Biochemist: One phenylalanine on a target helix sits among several of the nanobody's side chains. The target is the transcriptional regulatory protein WalR from Micromonospora, possibly just one domain of it.

Target: MTLSQRPLDLPFTEFKLLVHLANRRGVPQSWQELLRTVWGTTDLLGGRDVVKSAIYRLRSRLASIPGGTNYLRTLRGVGYLMPDLPADQP

Starting nanobody: QVQLVESGGGLVQPGGSLRLSCAASGFTLTSYVMGWFRQDPGKEREFVAALNPSGLIRAYADSVKGRFTISRDNAKNTLYLQMNNPKPEDTAVYYCARGDDLLFKGLGRGVDYWGQGTQVTVSS

In silico complex, binder last:
Amino acid sequence: MTLSQRPLDLPFTEFKLLVHLANRRGVPQSWQELLRTVWGTTDLLGGRDVVKSAIYRLRSRLASIPGGTNYLRTLRGVGYLMPDLPADQP
Amino acid sequence: QVQLVESGGGLVQPGGSLRLSCAASGFTLTSYVMGWFRQDPGKEREFVAALNPSGLIRAYADSVKGRFTISRDNAKNTLYLQMNNPKPEDTAVYYCARGDDLLFKGLGRGVDYWGQGTQVTVSS
């Protein structure tokens, strides 16, 4: 158990993204909401792709820990969320 | 009342090490995102490291990755920054910060409380 509890190191943007989603478990967040709260802007050119790329990279990093592939869901046409999981929460 | 008191700063030689401490009072530090920032005179504060409430997720600025380690002692309600292999460009005032869920929106934004700061000087 202790080895599976080693800290995960993230780039700062992915850290903010994870923290934001973890504070709102079970609530879908649109890419516009994530852009606003994590990047601090509503008018970044290509903002949807910026968010999508950050989510992709965050998923890739989470895949390195047990259960990490279940931390993030994409709801097509809606956005992204962290499910309300009973264990192994970040 | 919420207080963050940094200590452990000082003069260090390149390649040495230094550990900064941040004693928190008025709240339990494991309930918040905690971080370290630094500032040169006349410049904006820049992000150094952060630790999420569970202690399992960390972030580092690219410039310090692999050299600095954020950690905490829950029993002492104290946050740490271990600075290994410091370089002259690490010279700055270092601040402990308590954040909210919008932490780090822009440089130094999303911080509820700042400490007073502790000077670190890396000799050239």

Structural biologist: That is the target's Phe15, numbering sequentially along each chain and using no antibody scheme. Every structure and binding effect here is a computed estimate, presumably reasonable but unmeasured. Substitutions are all in the binder, and each candidate is compared with the reference, the best design so far.

Biochemist: In CDR2, Arg58 lies against target Pro7, forms a salt bridge with Asp9 and pairs its backbone with Leu8 and Leu10. Does arginine 58 to lysine do anything to binding?

Structural biologist: Yes, it is predicted to weaken it greatly, and no reliable complex emerges. Lysine keeps the charge, so arginine's reach or its flat guanidinium group probably matters.

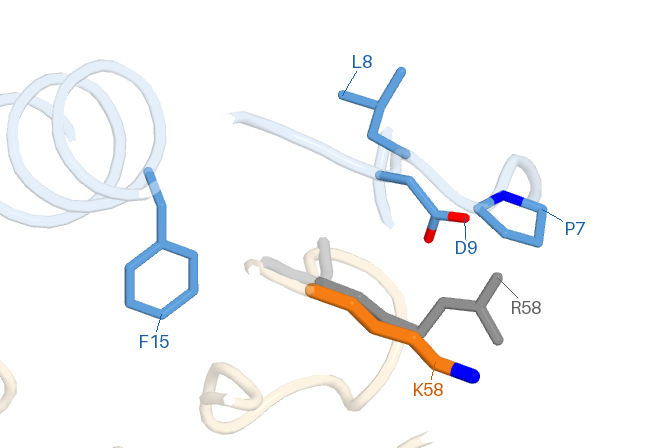
Arginine 58 to lysine near target Pro7, Leu8 and Asp9, with the old side chain gray, the new one orange and target residues blue. Throughout, dashed lines are the polar contacts of just the one model drawn; some don't hold up in repeat predictions, and the text doesn't count them.

Biochemist: Ala59 rests against target Phe12 and Phe15. How would you classify the effect of alanine 59 to isoleucine?

Structural biologist: Predicted binding is sharply decreased, again without a trustworthy pose. Those rings may leave room for little more than a methyl group.

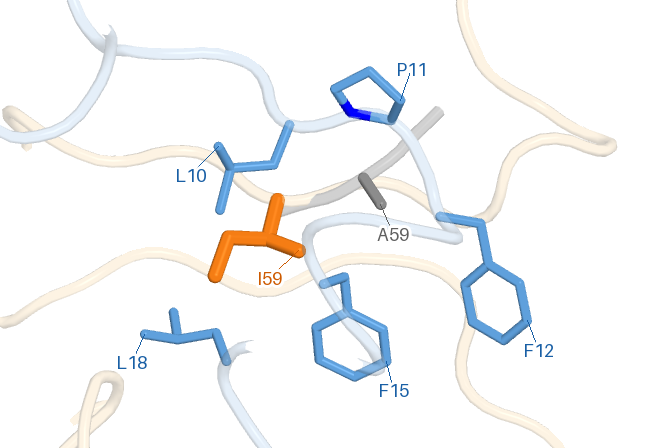
Alanine 59 to isoleucine beside target Phe12 and Phe15.

Biochemist: Leu103 in CDR3 has no consistent target contact. Is leucine 103 to valine predicted to make a stronger binder or a weaker one?

Structural biologist: Neither; the two are modelled as about equivalent. Valine only grazes target Val19, so the position probably contributes little.

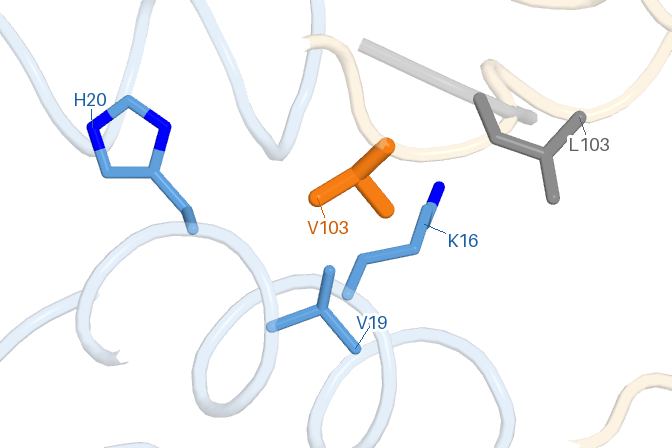
Leucine 103 to valine near target Lys16, Val19 and His20.

Biochemist: Ile57 contacts target Leu8, Leu10, Phe15 and Leu18, while Phe104 contacts Phe12, Phe15 and Lys16. With isoleucine 57 to phenylalanine and phenylalanine 104 to histidine, does the binder hold on differently?

Structural biologist: Yes, it is predicted to hold on better, and this becomes the reference. Phe57 additionally reaches target Leu62, Ile65, Tyr71 and Pro90. His104 leaves the old contacts and just brushes target Thr37, while binder Asp100 gains a hydrogen bond involving backbone with target Asn23. Fuller hydrophobic packing is a plausible reason, but neither substitution can be credited alone.

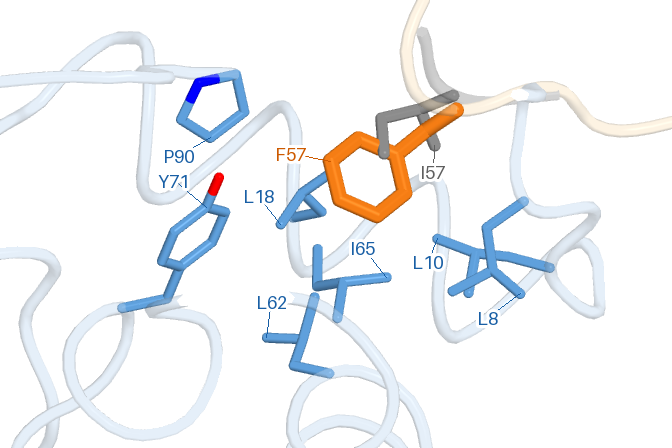
Isoleucine 57 to phenylalanine among target Leu8, Leu10, Leu18, Leu62 and Tyr71.

Biochemist: Given that faint contact with target Thr37, what is the consequence of histidine 104 to tyrosine?

Structural biologist: Essentially unaltered binding is predicted. Tyrosine settles against target Trp39, but that contact away from the main site seems to add little. His104 stays.

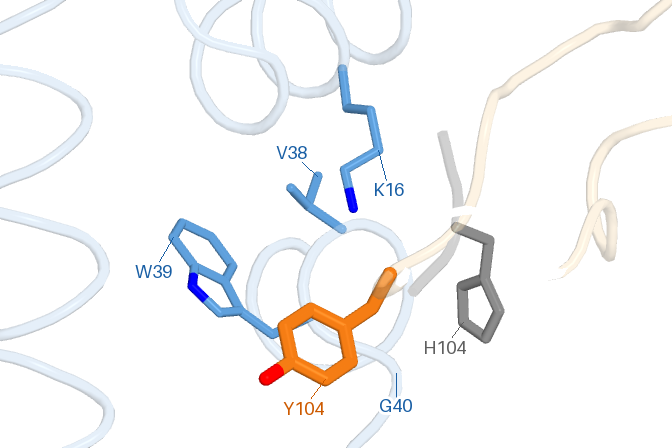
Histidine 104 to tyrosine near target Trp39, with the old binder laid onto the new pose.

Biochemist: Asn52 in CDR2 touches target Phe15. Is asparagine 52 to tyrosine predicted to bind less well than the reference?

Structural biologist: No, better binding is predicted, and Tyr52 joins the reference. Its ring contacts target Phe15, Leu18, Val19 and Pro90. Covering this nonpolar surface apparently outweighs losing the bond between binder Asp100 and target Asn23.

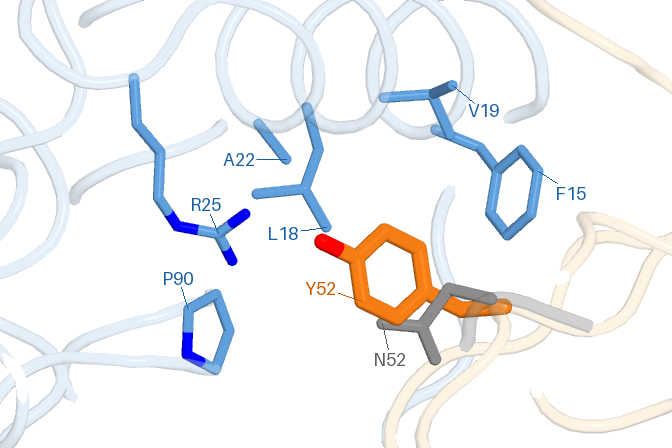
Asparagine 52 to tyrosine beside target Phe15, Leu18, Val19 and Pro90.

Biochemist: Leu56 pairs its backbone with target Leu8 and touches Pro90. Does leucine 56 to phenylalanine affect binding?

Structural biologist: Not really; the prediction is neutral, so Leu56 stays. The ring keeps the backbone bond and spreads over target Gln5 through Leu8, Ile65 and Pro90. However, binder Phe57 loses target Ile65, so the neighbours may partly be trading contacts.

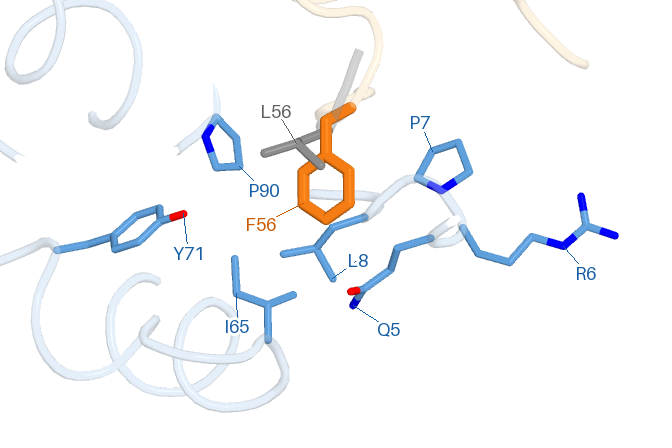
Leucine 56 to phenylalanine near target Gln5, Arg6, Pro7, Leu8, Ile65 and Pro90.

Biochemist: Phe57 still sits in the pocket running from target Leu8 to Leu62 and Tyr71. How do you classify the reversal, phenylalanine 57 to isoleucine?

Structural biologist: Predicted binding is increased, giving a new reference. Isoleucine touches only target Leu10, Phe15, Leu18 and Ile65, but the pose shifts. Binder Asp100 now meets target Asn23, and binder Leu102 contacts Ala22 and hydrogen-bonds to Arg25 through backbone. The gain may come from this reseating of CDR3, which suggests that the preferred residue at 57 depends on its surroundings.

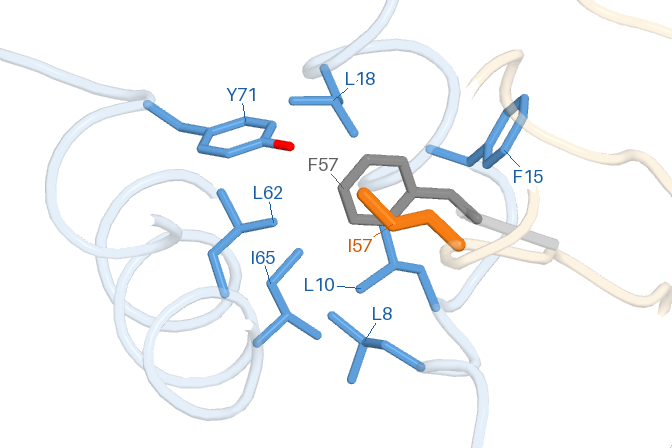
Phenylalanine 57 to isoleucine among target Leu10, Phe15, Leu18 and Ile65.

Biochemist: Take leucine 29 to valine, aspartate 100 to glutamate, aspartate 101 to asparagine and lysine 105 to proline. Leu29 in CDR1 has no stable contact, Asp100 hydrogen-bonds to target Asn23, and Asp101 skims it. Lys105 bonds to the target's Arg25 backbone and forms a salt bridge with Asp84. Is the candidate modelled as stronger or weaker?

Structural biologist: Neither, by prediction, and the reference stands. Val29 remains out of contact and Asn101 still skims target Asn23. Glu100 moves to target Val19 and Pro105 to Asn23, giving up the polar links. Binder Leu56 picks up target Gln5, and binder Gly108 bonds to Asn23 through backbone. Gains and losses may cancel.

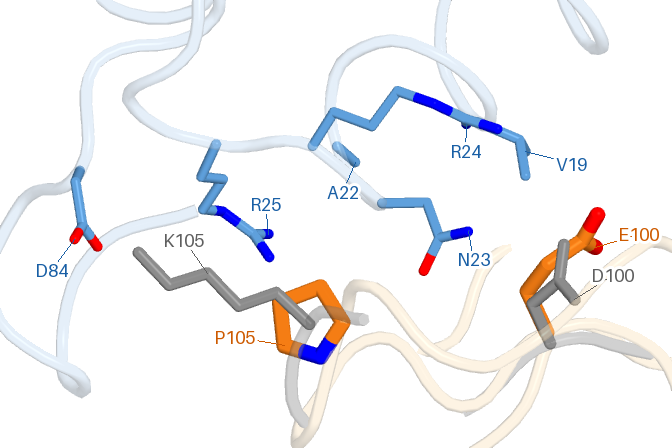
Lysine 105 to proline and aspartate 100 to glutamate near target Val19, Asn23, Arg25 and Asp84.

Biochemist: Now combine leucine 29 to phenylalanine, leucine 51 to isoleucine, leucine 56 to phenylalanine and isoleucine 57 to phenylalanine. Leu29 is off the interface, Leu51 grazes target Phe15, Leu56 bonds to the Leu8 backbone, and Ile57 contacts Leu10, Phe15, Leu18 and Ile65. Does the hold change?

Structural biologist: Yes, it is predicted to improve, and all these substitutions enter the reference. Phe29 and Ile51 still make little or no contact. Phe56 covers target Gln5 through Leu8, Ile65 and Pro90, while Phe57 reaches Leu8, Leu62 and Tyr71 in place of Ile65. Binder Asp100 moves from target Asn23 to Val19, and binder Asp101 and Lys105 engage Asn23. The rings look complementary, but that pairing was neutral earlier, so the other substitutions or the pose may matter too.

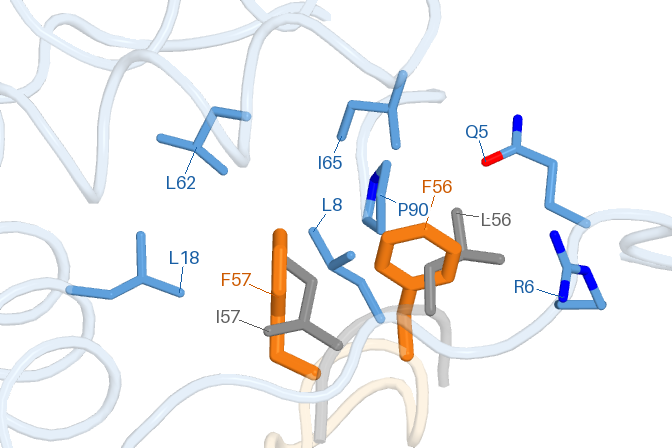
Isoleucine 57 to phenylalanine and leucine 56 to phenylalanine near target Leu8, Leu18, Leu62, Ile65 and Pro90.

Biochemist: Phe57 now contacts target Leu8, Leu10, Phe15, Leu18, Leu62 and Tyr71. What follows from phenylalanine 57 to methionine?

Structural biologist: Reduced binding is predicted. Methionine retains only target Leu8, Phe15 and Leu18. In this setting, a flexible chain seems to fill the pocket less well than the ring.

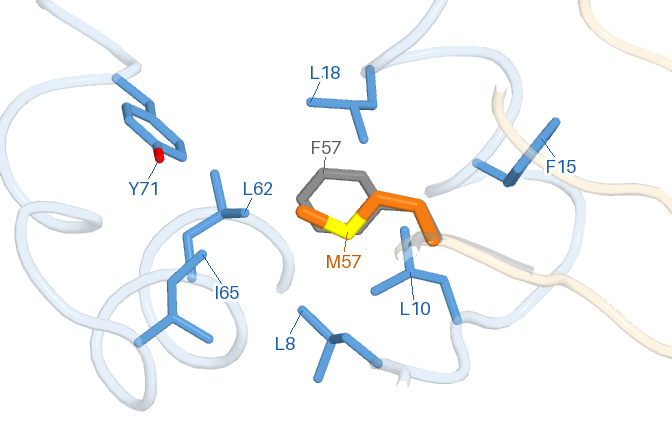
Phenylalanine 57 to methionine among target Leu8, Leu10, Phe15, Leu18, Leu62 and Tyr71.

Biochemist: Phe56 lies across target Gln5 through Leu8, Ile65 and Pro90. Is phenylalanine 56 to lysine expected to bind less well?

Structural biologist: Yes, weaker binding is predicted. The backbone bond to target Leu8 survives, but the packing disappears, as does binder Lys105's bond to target Arg25. A charged chain probably suits this largely nonpolar patch less than leucine or phenylalanine does.

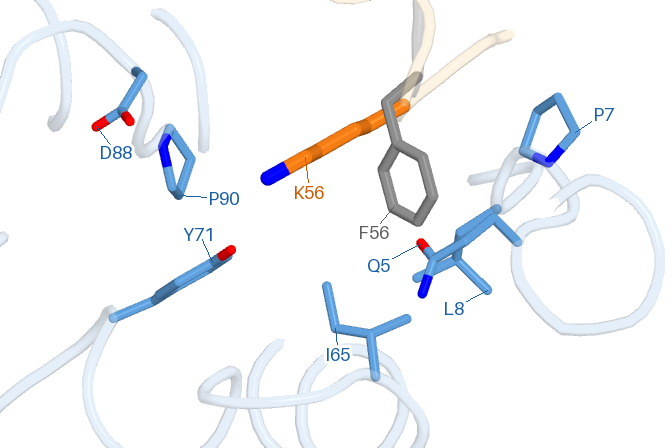
Phenylalanine 56 to lysine near target Gln5, Pro7, Leu8, Ile65 and Pro90.

Biochemist: Arg58 retains its salt bridge to target Asp9 and its backbone pairing with Leu8 and Leu10. Does arginine 58 to leucine make a difference?

Structural biologist: Yes, predicted binding is far weaker, with no dependable pose. Leucine cannot form the salt bridge. Since lysine also fares badly, the position appears to need arginine's geometry along with its charge.

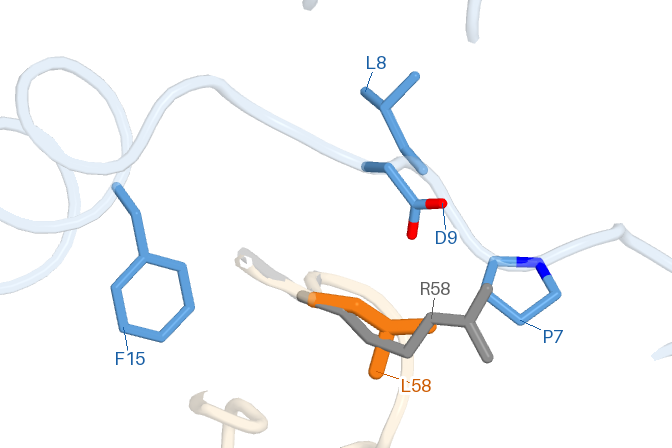
Arginine 58 to leucine near target Pro7, Leu8 and Asp9, with the variant laid onto the earlier design's pose.

Biochemist: Ala59 still rests on target Phe12 and Phe15. How would you classify alanine 59 to valine?

Structural biologist: Greatly decreased binding is predicted. Valine touches both rings, but contacts elsewhere rearrange. Binder Tyr52 gains target Ala22 and Arg25, and binder Leu103 gains Phe12. Meanwhile binder Asp100, Asp101 and Leu102 lose their links to target Val19, Asn23 and Ala22, respectively. As with isoleucine, branched bulk probably disturbs a close fit.

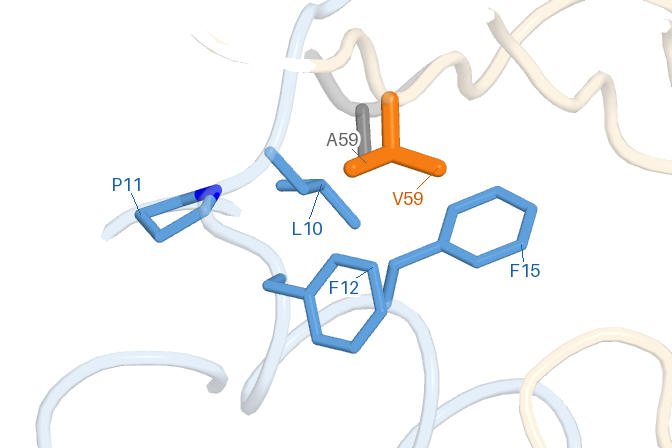
Alanine 59 to valine beside target Phe12 and Phe15.

Biochemist: Back to Phe57, with its ring reaching target Leu10, Leu62 and Tyr71. Is phenylalanine 57 to leucine predicted to be stronger or weaker?

Structural biologist: Much weaker, in the model. Like methionine, leucine keeps only target Leu8, Phe15 and Leu18. Binder Phe56 also loses target Gln5, and binder Lys105 its bond to Arg25. An underfilled pocket is plausible, but size cannot be everything, since isoleucine was favored in an earlier setting.

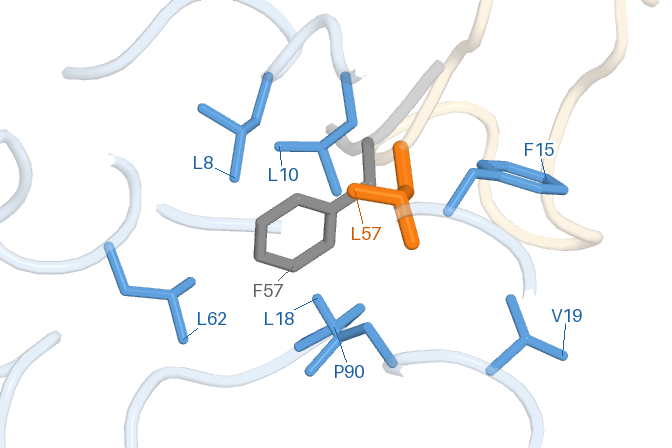
Phenylalanine 57 to leucine among target Leu8, Leu10, Phe15, Leu18 and Leu62.

Biochemist: Gly55 in CDR2 hardly reaches target Pro7. If we swap in glycine 55 to valine, does the hold change?

Structural biologist: Yes, it is predicted to loosen greatly. Valine also just grazes target Pro7, but the pose shifts: binder Tyr52, Phe56 and Phe57 lose target Leu18, Pro90 and Leu10, respectively. Glycine may permit a backbone turn that positions those rings.

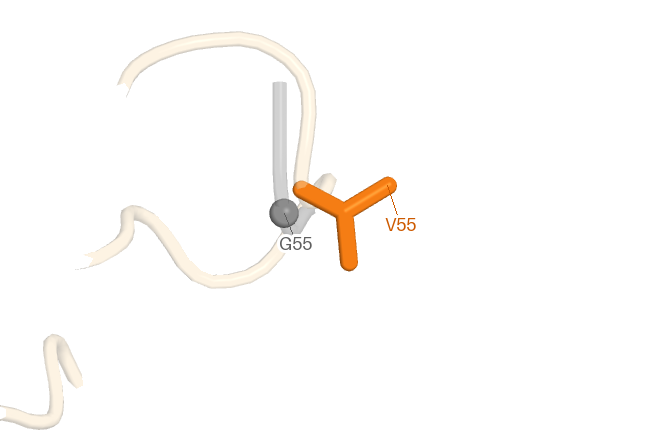
Glycine 55 to valine, with no target residue close enough to be drawn.

Biochemist: Consider tyrosine 52 to glutamine, serine 54 to asparagine, phenylalanine 56 to methionine and alanine 59 to isoleucine. Tyr52 contacts target Leu18 and Val19, Ser54 touches Pro90, Phe56 covers the patch around Pro7, and Ala59 meets Phe12 and Phe15. What is the consequence?

Structural biologist: Severely reduced binding is predicted, with no credible pose. Ile59 alone was very damaging in the starting design and could suffice here, so the other substitutions cannot be judged separately.

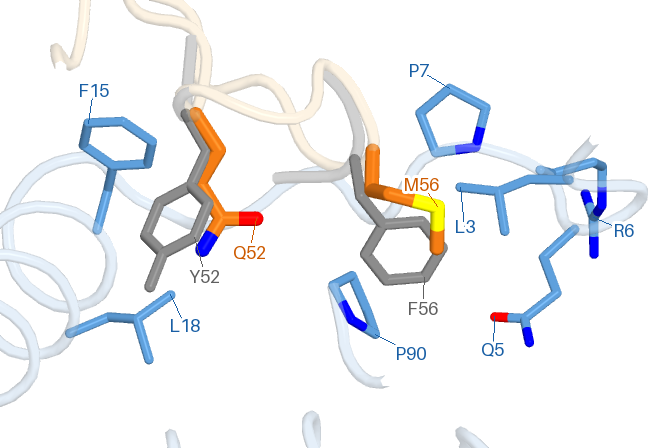
Phenylalanine 56 to methionine and tyrosine 52 to glutamine near target Pro7, Leu18 and Pro90, with the variant laid onto the earlier design's pose.

Biochemist: Which design is best overall?

Structural biologist: The standing reference, which differs from the start by Phe29, Ile51, Tyr52, Phe56, Phe57 and His104. It is predicted to bind far better than the start, through a confidently modelled interface.

Final nanobody: QVQLVESGGGLVQPGGSLRLSCAASGFTFTSYVMGWFRQDPGKEREFVAAIYPSGFFRAYADSVKGRFTISRDNAKNTLYLQMNNPKPEDTAVYYCARGDDLLHKGLGRGVDYWGQGTQVTVSS

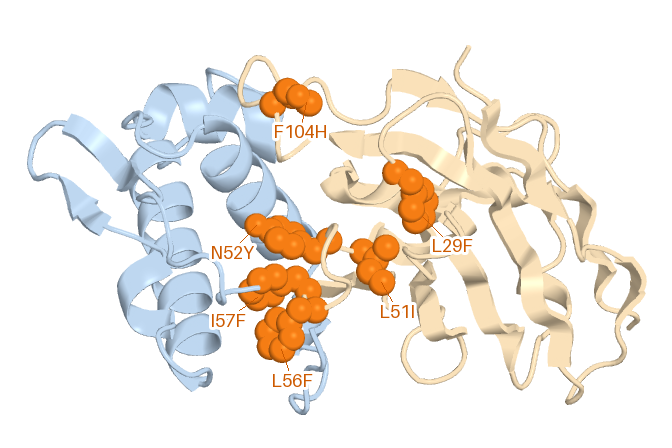
The whole final complex, with the target pale blue, the binder pale orange and side chains that differ from the start as orange spheres.

Biochemist: So what does this target want from a binder?

Structural biologist: The predictions favor an interface carried by CDR2. Binder Arg58 pairs with the target's Leu8 to Leu10 strand and forms the salt bridge to Asp9. Tiny Ala59 fits against target Phe12 and Phe15, and Gly55 probably shapes the loop. Tyr52 covers target Leu18 and Val19. In the final setting, phenylalanine is favored at 56, over target Pro7 and Ile65, and at 57, in the hydrophobic pocket, although isoleucine at 57 can work beside Leu56. CDR3 adds hydrogen bonds to target Asn23 and Arg25 and seems more tolerant of substitution.

The predictions argue against lysine or leucine at 58, branched side chains at 55 or 59, lysine at 56, and methionine or leucine at 57. Extra contacts alone do not guarantee better predicted binding, so judge each substitution by how the whole binder sits.